# Side-chain recognition between a minibinder and an ASCH domain

The target was an ASCH domain-containing protein from Bacillota, and the sequence used may represent a single domain of it.

Target sequence: MINVAEIITDPDFCQPYILYRKTTVFVGGRPKSSEKAIPRNGVIVAANTKDLLQVPEGDRAKGIIAVYDTEPLLVTNEAGISDEIEWREERYRLFQIWPYKDYGYYKALGERMVGD

Starting minibinder, 83 residues: SKERLIRLVRRDMRYLNAVQSGDEALTAEARRALASLSLDDLSEVEREAIRMTDRGLRGSPEERERIRGEFMEHAIASLVAMQ

The site combined helical, loop and strand surfaces. Near the target's N-terminus, Ile2, Val4 and Ile7 led toward a loop bearing the acidic Asp10 and Asp12 and the aromatic Phe13. Val43, Val45, Tyr68, Tyr103 and Tyr105 offered further hydrophobic surface, while Asp51, Arg88 and Lys107 added charge. The binder addressed this site with helices 1 and 4.

All structures and binding outcomes described here were predicted by computation, and none was measured. In each round, substitutions were made in the incumbent, the best design so far, and the result was compared with it.

## Round 1: Gln83Asn

Gln83Asn, at the binder's C-terminus, had a neutral predicted effect. Glutamine had rested against the target's Tyr103, whereas the shorter asparagine only grazed the target's Met1 and Ile2. Chain ends are often mobile, which may explain why the tyrosine contact was dispensable. The starting design remained the incumbent.

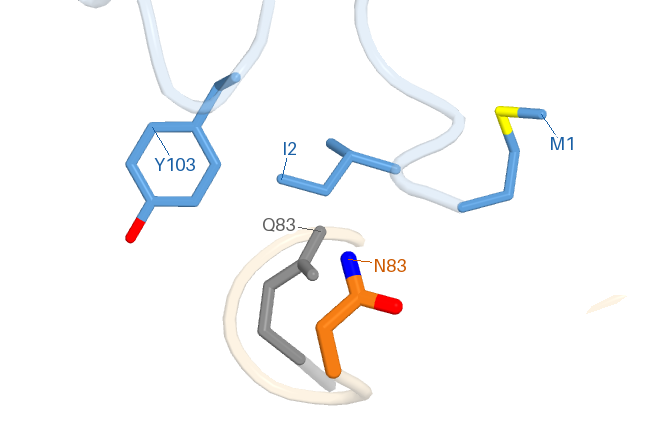
Gln83Asn with the target's Met1, Ile2 and Tyr103; in the close-ups, the old side chain is gray, the new one orange and the target's residues blue. These views use one predicted model apiece and draw its polar contacts as dashes; the text follows the consensus of the predictions, so the two can differ.

## Round 2: Val9Thr

The predicted effect of Val9Thr, in helix 1, was also neutral. Threonine has nearly the shape of valine, with a hydroxyl replacing a methyl group, and it lay against the target's Phe13 as valine had. The binder's Lys2 lost its contact with the target's Ile2. Shape mimicry probably made the added polarity tolerable, and valine was retained.

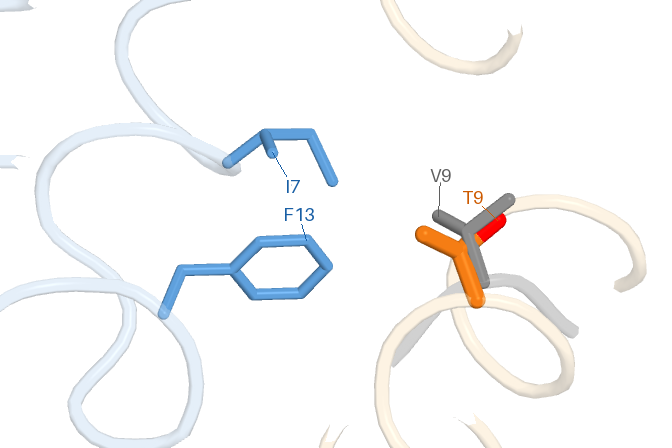
Val9Thr beside the target's Ile7 and Phe13.

## Round 3: Glu3Phe

Glu3Phe, near the start of helix 1, made no appreciable difference to the prediction. Glutamate had only brushed the target's Ile2, and the phenyl ring settled against it. Although aromatic and aliphatic groups pair well, this contact was perhaps too peripheral to matter. The incumbent stood.

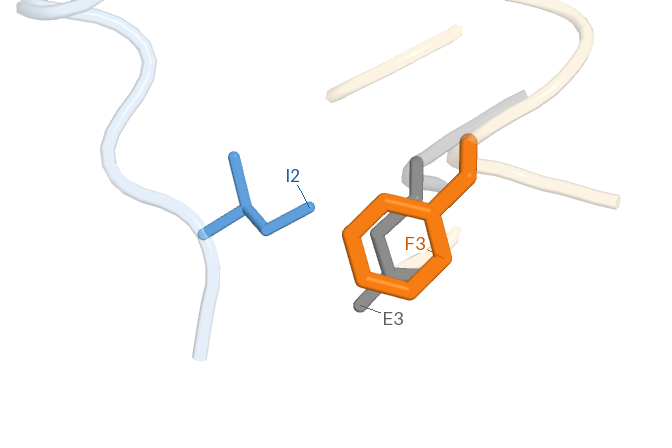
Glu3Phe with the target's Ile2.

## Round 4: Arg10Met and Asn17Ser

Together, Arg10Met and Asn17Ser in helix 1 had a negative predicted effect. Arg10 had lain against the target's Asp10 and formed a salt bridge with it, while Asn17 had hydrogen-bonded to the backbone of the target's Asp12. The variant could not be placed reliably on the target, so its contacts were unknown. Methionine carries no charge and serine has less reach than asparagine, so either change, or both, could have loosened the hold on the acidic loop. Neither was kept.

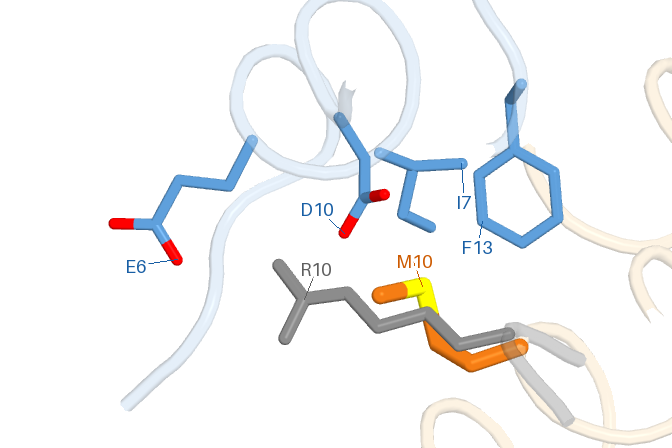
Arg10Met among the target's Glu6, Ile7, Asp10 and Phe13.

## Round 5: Glu3Asn

With Glu3Asn, the predicted effect was negligible. The glancing contact between glutamate and the target's Ile2 gave way to no persistent contact at all. Acidic, aromatic and neutral polar residues had now fared alike at binder position 3, suggesting that it contributed little to recognition. Glutamate stayed.

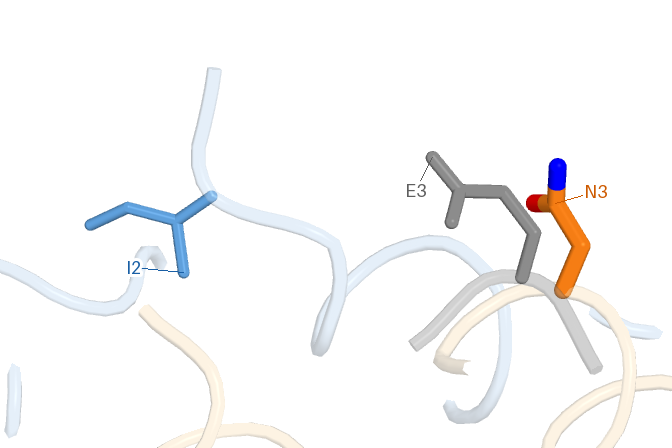
Glu3Asn near the target's Ile2.

## Round 6: Ile76Lys

Ile76Lys, in helix 4, was negative in its predicted effect. Isoleucine had nestled among the target's Val4, Tyr68 and Tyr105, and with lysine no trustworthy binding arrangement emerged. A charged amine gives up favorable hydration when it enters such a hydrophobic patch, a likely reason for the setback. The incumbent kept Ile76.

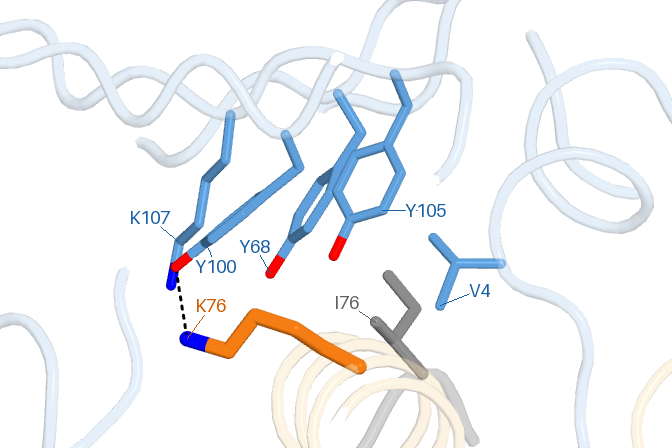
Ile76Lys with the target's Val4, Tyr68, Tyr100, Tyr105 and Lys107.

## Round 7: Arg14Lys

A neutral predicted effect followed Arg14Lys in helix 1. Arginine had both leaned on the target's Asp12 and formed a salt bridge with it. Lysine preserved the contact and the positive charge but lost the bridge. That particular ion pair therefore seemed inessential, as solvent-exposed pairs often are. The substitution was not adopted.

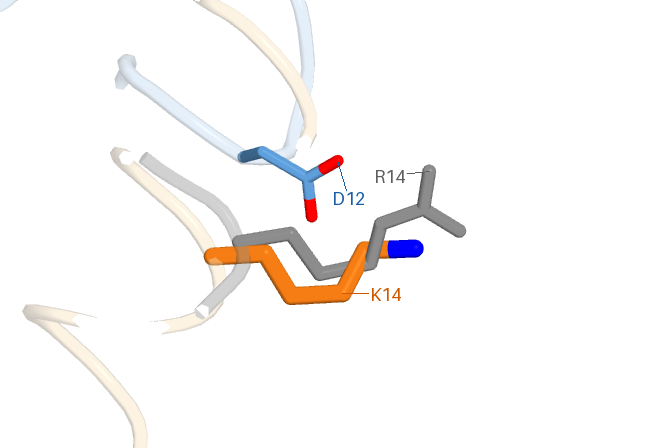
Arg14Lys beside the target's Asp12.

## Round 8: Glu65Gln

Glu65Gln, in helix 4, left the prediction essentially unchanged. Glutamate had formed a salt bridge with the target's Arg88, which the uncharged glutamine merely skimmed. The binder's Arg68 also ceased to lie close to Arg88. The loss of an attraction may thus have been offset by relief of a repulsion. The starting design was still the incumbent.

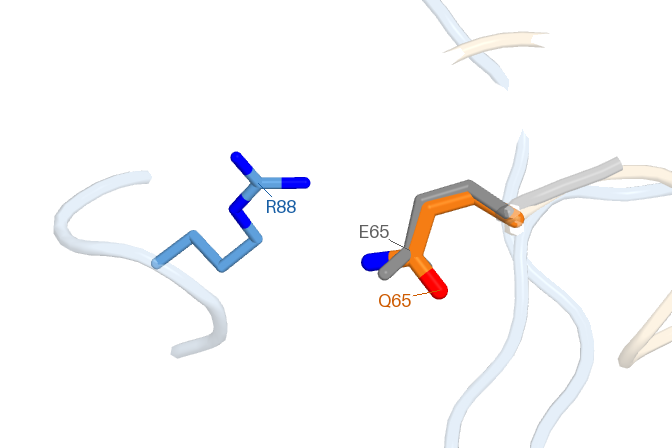
Glu65Gln with the target's Arg88.

## Round 9: Val9Ala

For Val9Ala, the predicted effect was positive. Alanine made only light contact with the target's Phe13, where valine had sat firmly, but contacts appeared elsewhere. The binder's Lys2 formed a salt bridge with the target's Glu6, its Ile6 met that same glutamate, and its Arg10 gained a bridge to the target's Asp12. The binder's Glu73 no longer lay close to the like-charged target Asp51.

Valine and threonine both branch at the β-carbon, which is awkward in a helix, and removing that branch may have let helix 1 seat better. The Ala9 design became the incumbent.

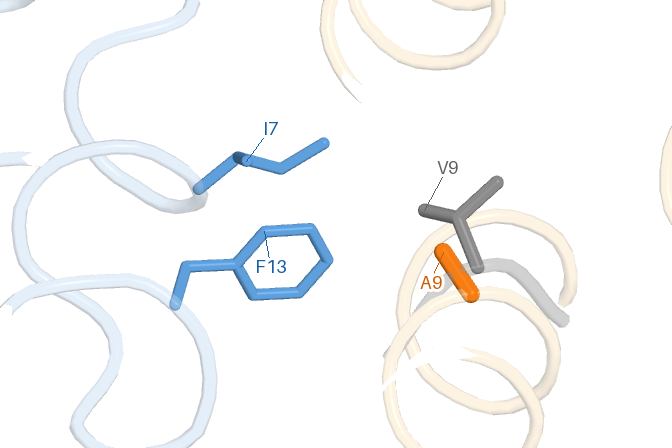
Val9Ala next to the target's Ile7 and Phe13.

## Round 10: Arg10Lys and Glu70Asp

The pairing of Arg10Lys in helix 1 with Glu70Asp in helix 4 had a positive predicted effect. Arginine had bridged the target's Asp10 and Asp12. Lysine kept the contact and salt bridge with Asp10, gave up Asp12, and lay against the target's Phe13. At binder position 70, a faint contact with the target's Asn48 extended to Thr49. The bridge from the binder's Lys2 to the target's Glu6 disappeared.

Lysine plausibly suited a spot where an acid adjoined an aromatic ring, offering an amine to one and methylene groups to the other. This round alone could not divide the credit, however, and both substitutions entered the incumbent.

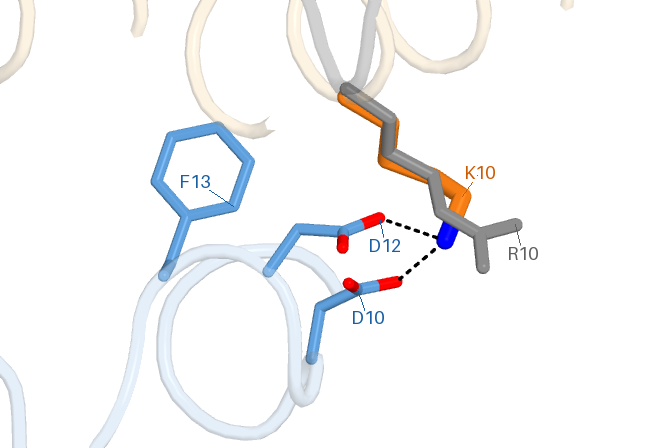
Arg10Lys with the target's Asp10, Asp12 and Phe13.

## Round 11: Ala9Leu

Ala9Leu produced a positive predicted effect. Leucine, like alanine, only grazed the target's Phe13, so the contacts did not explain the gain. Small size was evidently not required here. Alanine and leucine both favor helices and lack the β-branch of valine and threonine, and leucine may additionally have improved packing within the binder. Leu9 was carried forward alongside Lys10 and Asp70.

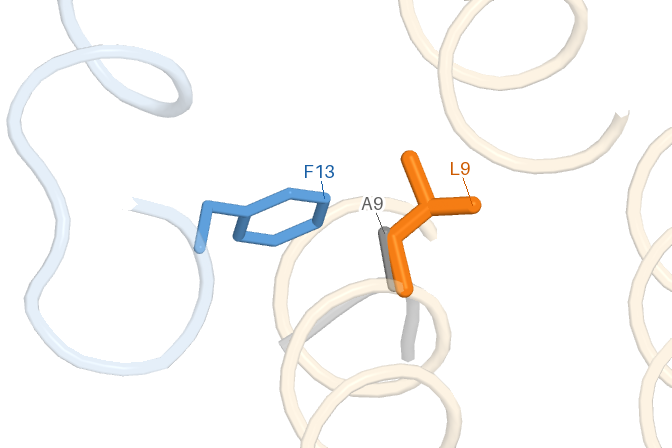
Ala9Leu beside the target's Phe13.

## Round 12: Met13His

The predicted effect of Met13His, in helix 1, was strongly negative. Methionine had rested on the target's Phe13. Histidine did so too, and added a hydrogen bond to the backbone of the target's Asp12. However, the binder's Asn17 lost its own bond to that backbone, its Arg14 lost the salt bridge to Asp12, and its Arg68 left the target's Val45.

The rigid, polar ring probably fitted less well than flexible methionine, making a new bond at the expense of its neighbors' interactions. Met13 was retained.

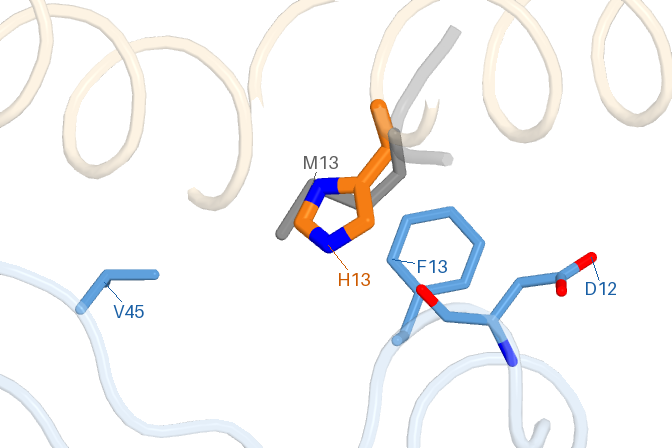
Met13His with the target's Asp12, Phe13 and Val45.

## Round 13: Glu73Val

Glu73Val, in helix 4, was neutral in its predicted effect. In the incumbent, glutamate had a hydrogen bond to the target's Tyr68 and a salt bridge to Lys107, but again lay near the like-charged Asp51. Valine shed all of these and only brushed the target's Val45, Asn48 and Tyr68.

Elsewhere, the binder's Lys10 gained contacts with the target's Glu6 and Ile7, including a salt bridge to Glu6. The binder's Arg14 lost its bridge to Asp12, while its Arg68 and Met72 parted from the target's Val45 and Tyr68, respectively. Gains and losses apparently balanced, and the incumbent was unchanged.

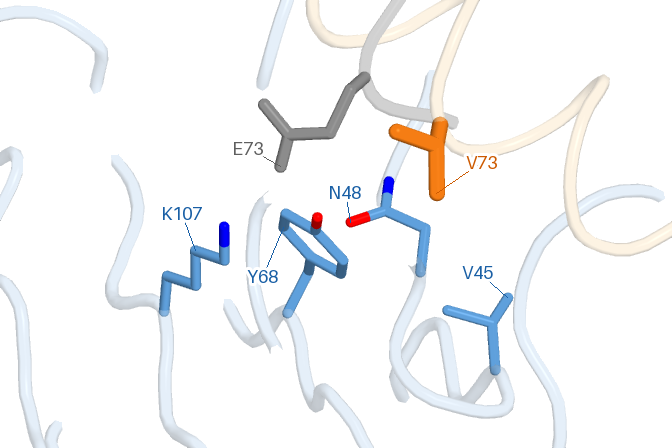
Glu73Val among the target's Val45, Asn48, Tyr68 and Lys107.

## Round 14: Asp70Glu

Restoring glutamate through Asp70Glu had no appreciable predicted effect. Either acid made only marginal contact with the target's Asn48 and Thr49. This indifference suggested that Lys10 had supplied the gain in round 10, although the comparison was now made with Leu9 present. Asp70 stayed in the incumbent.

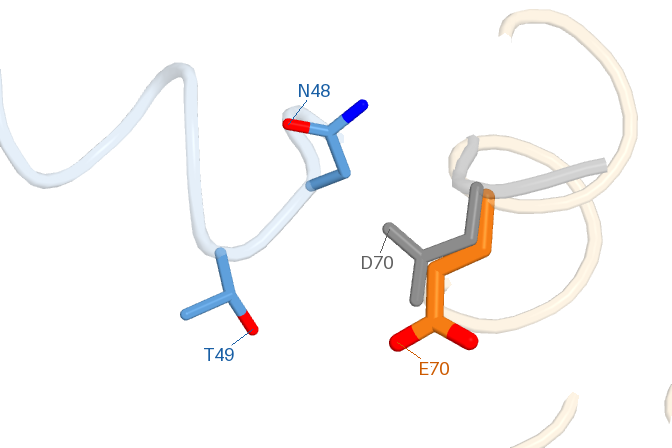
Asp70Glu near the target's Asn48 and Thr49.

## Round 15: Ala75Ile

Ala75Ile, in helix 4, had a large negative predicted effect. Alanine had lightly touched the target's Ile7 and Phe13. Isoleucine pressed against Phe13, and the binder's Phe71 lost its contact with that ring. The bulkier, β-branched side chain probably crowded a surface that was already well occupied, so a closer hydrophobic contact did not mean a better fit. Alanine was kept.

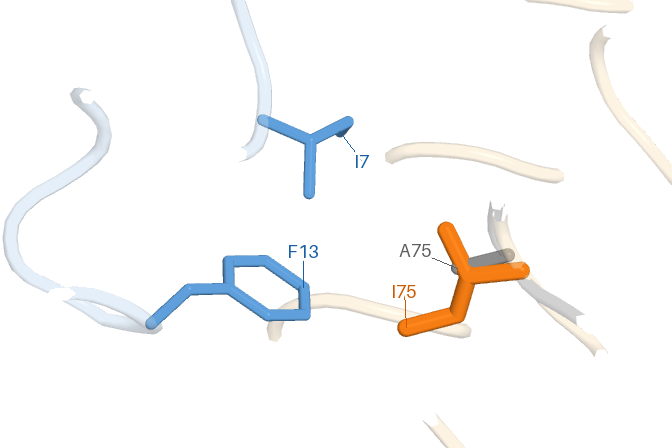
Ala75Ile with the target's Ile7 and Phe13.

## Round 16: Arg66Lys

The prediction was indifferent to Arg66Lys in helix 4. Neither side chain maintained contact with the target, and the positive charge was conserved, so there was presumably little for the interface to register. The incumbent stood.

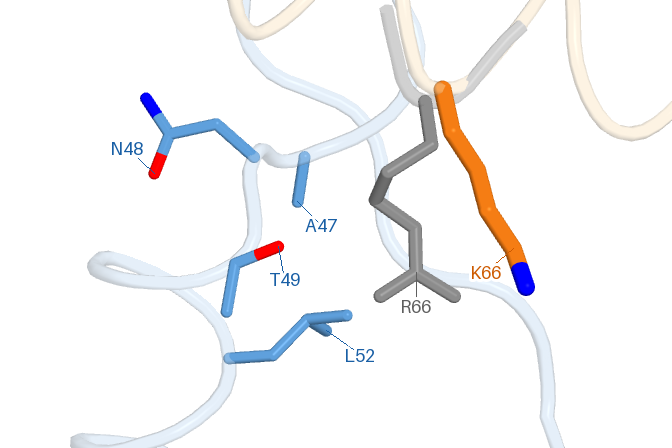
Arg66Lys with the target's Ala47, Asn48, Thr49 and Leu52.

## Round 17: Asn17Leu

For Asn17Leu, the predicted effect was sharply negative. Asparagine had hydrogen-bonded to the backbone of the target's Asp12, which leucine only grazed. Leucine is similar in size but has no polar side-chain group, so the lost bond was the likely cause. The designs in rounds 4 and 12 had also replaced this asparagine or lost its bond, and both had fared worse, though with other changes involved. Asn17 was retained.

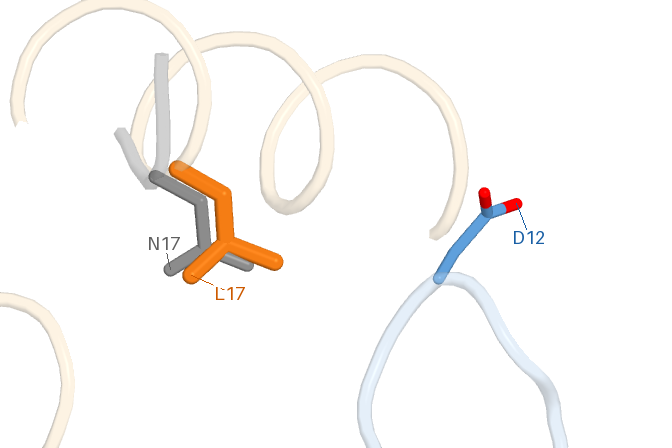
Asn17Leu beside the target's Asp12.

## The resulting design and what the target wants

The best design overall was that of round 11, which differed from the start by Val9Leu, Arg10Lys and Glu70Asp. Its predicted binding was far better than that of the starting design, and its interface was modelled with confidence.

Final sequence: SKERLIRLLKRDMRYLNAVQSGDEALTAEARRALASLSLDDLSEVEREAIRMTDRGLRGSPEERERIRGDFMEHAIASLVAMQ

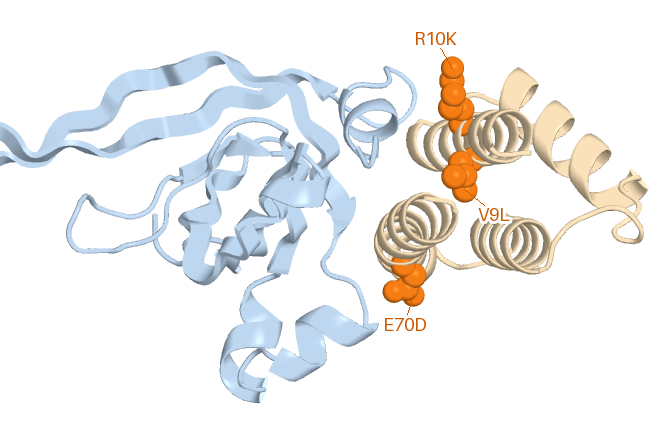
The whole final complex, with the target in pale blue, the binder in pale orange and the side chains that differ from the start as orange spheres.

On helix 1, the predictions favored a combination of polar and hydrophobic recognition of the target's acidic loop. Binder position 17 called for a hydrogen-bonding side chain, asparagine, that reached the backbone of Asp12. Position 13 suited flexible methionine against the target's Phe13. Lysine appeared preferable at position 10, beside the target's Asp10, while either arginine or lysine served at position 14. Position 9 did best with leucine, possibly through support of the helix.

On helix 4, they favored hydrophobic Ile76 against the target's Val4, Tyr68 and Tyr105, and a small residue at position 75. The binder's Phe71, Met72, Leu79 and Val80 completed the modelled hydrophobic face, although none was varied. Binder positions 3, 65, 66, 70, 73 and 83 tolerated the replacements tried, even where a salt bridge was lost. The changes to avoid, according to the predictions, were a charge at position 76, added bulk at 75, a polar ring at 13 and loss of the backbone hydrogen bond from 17.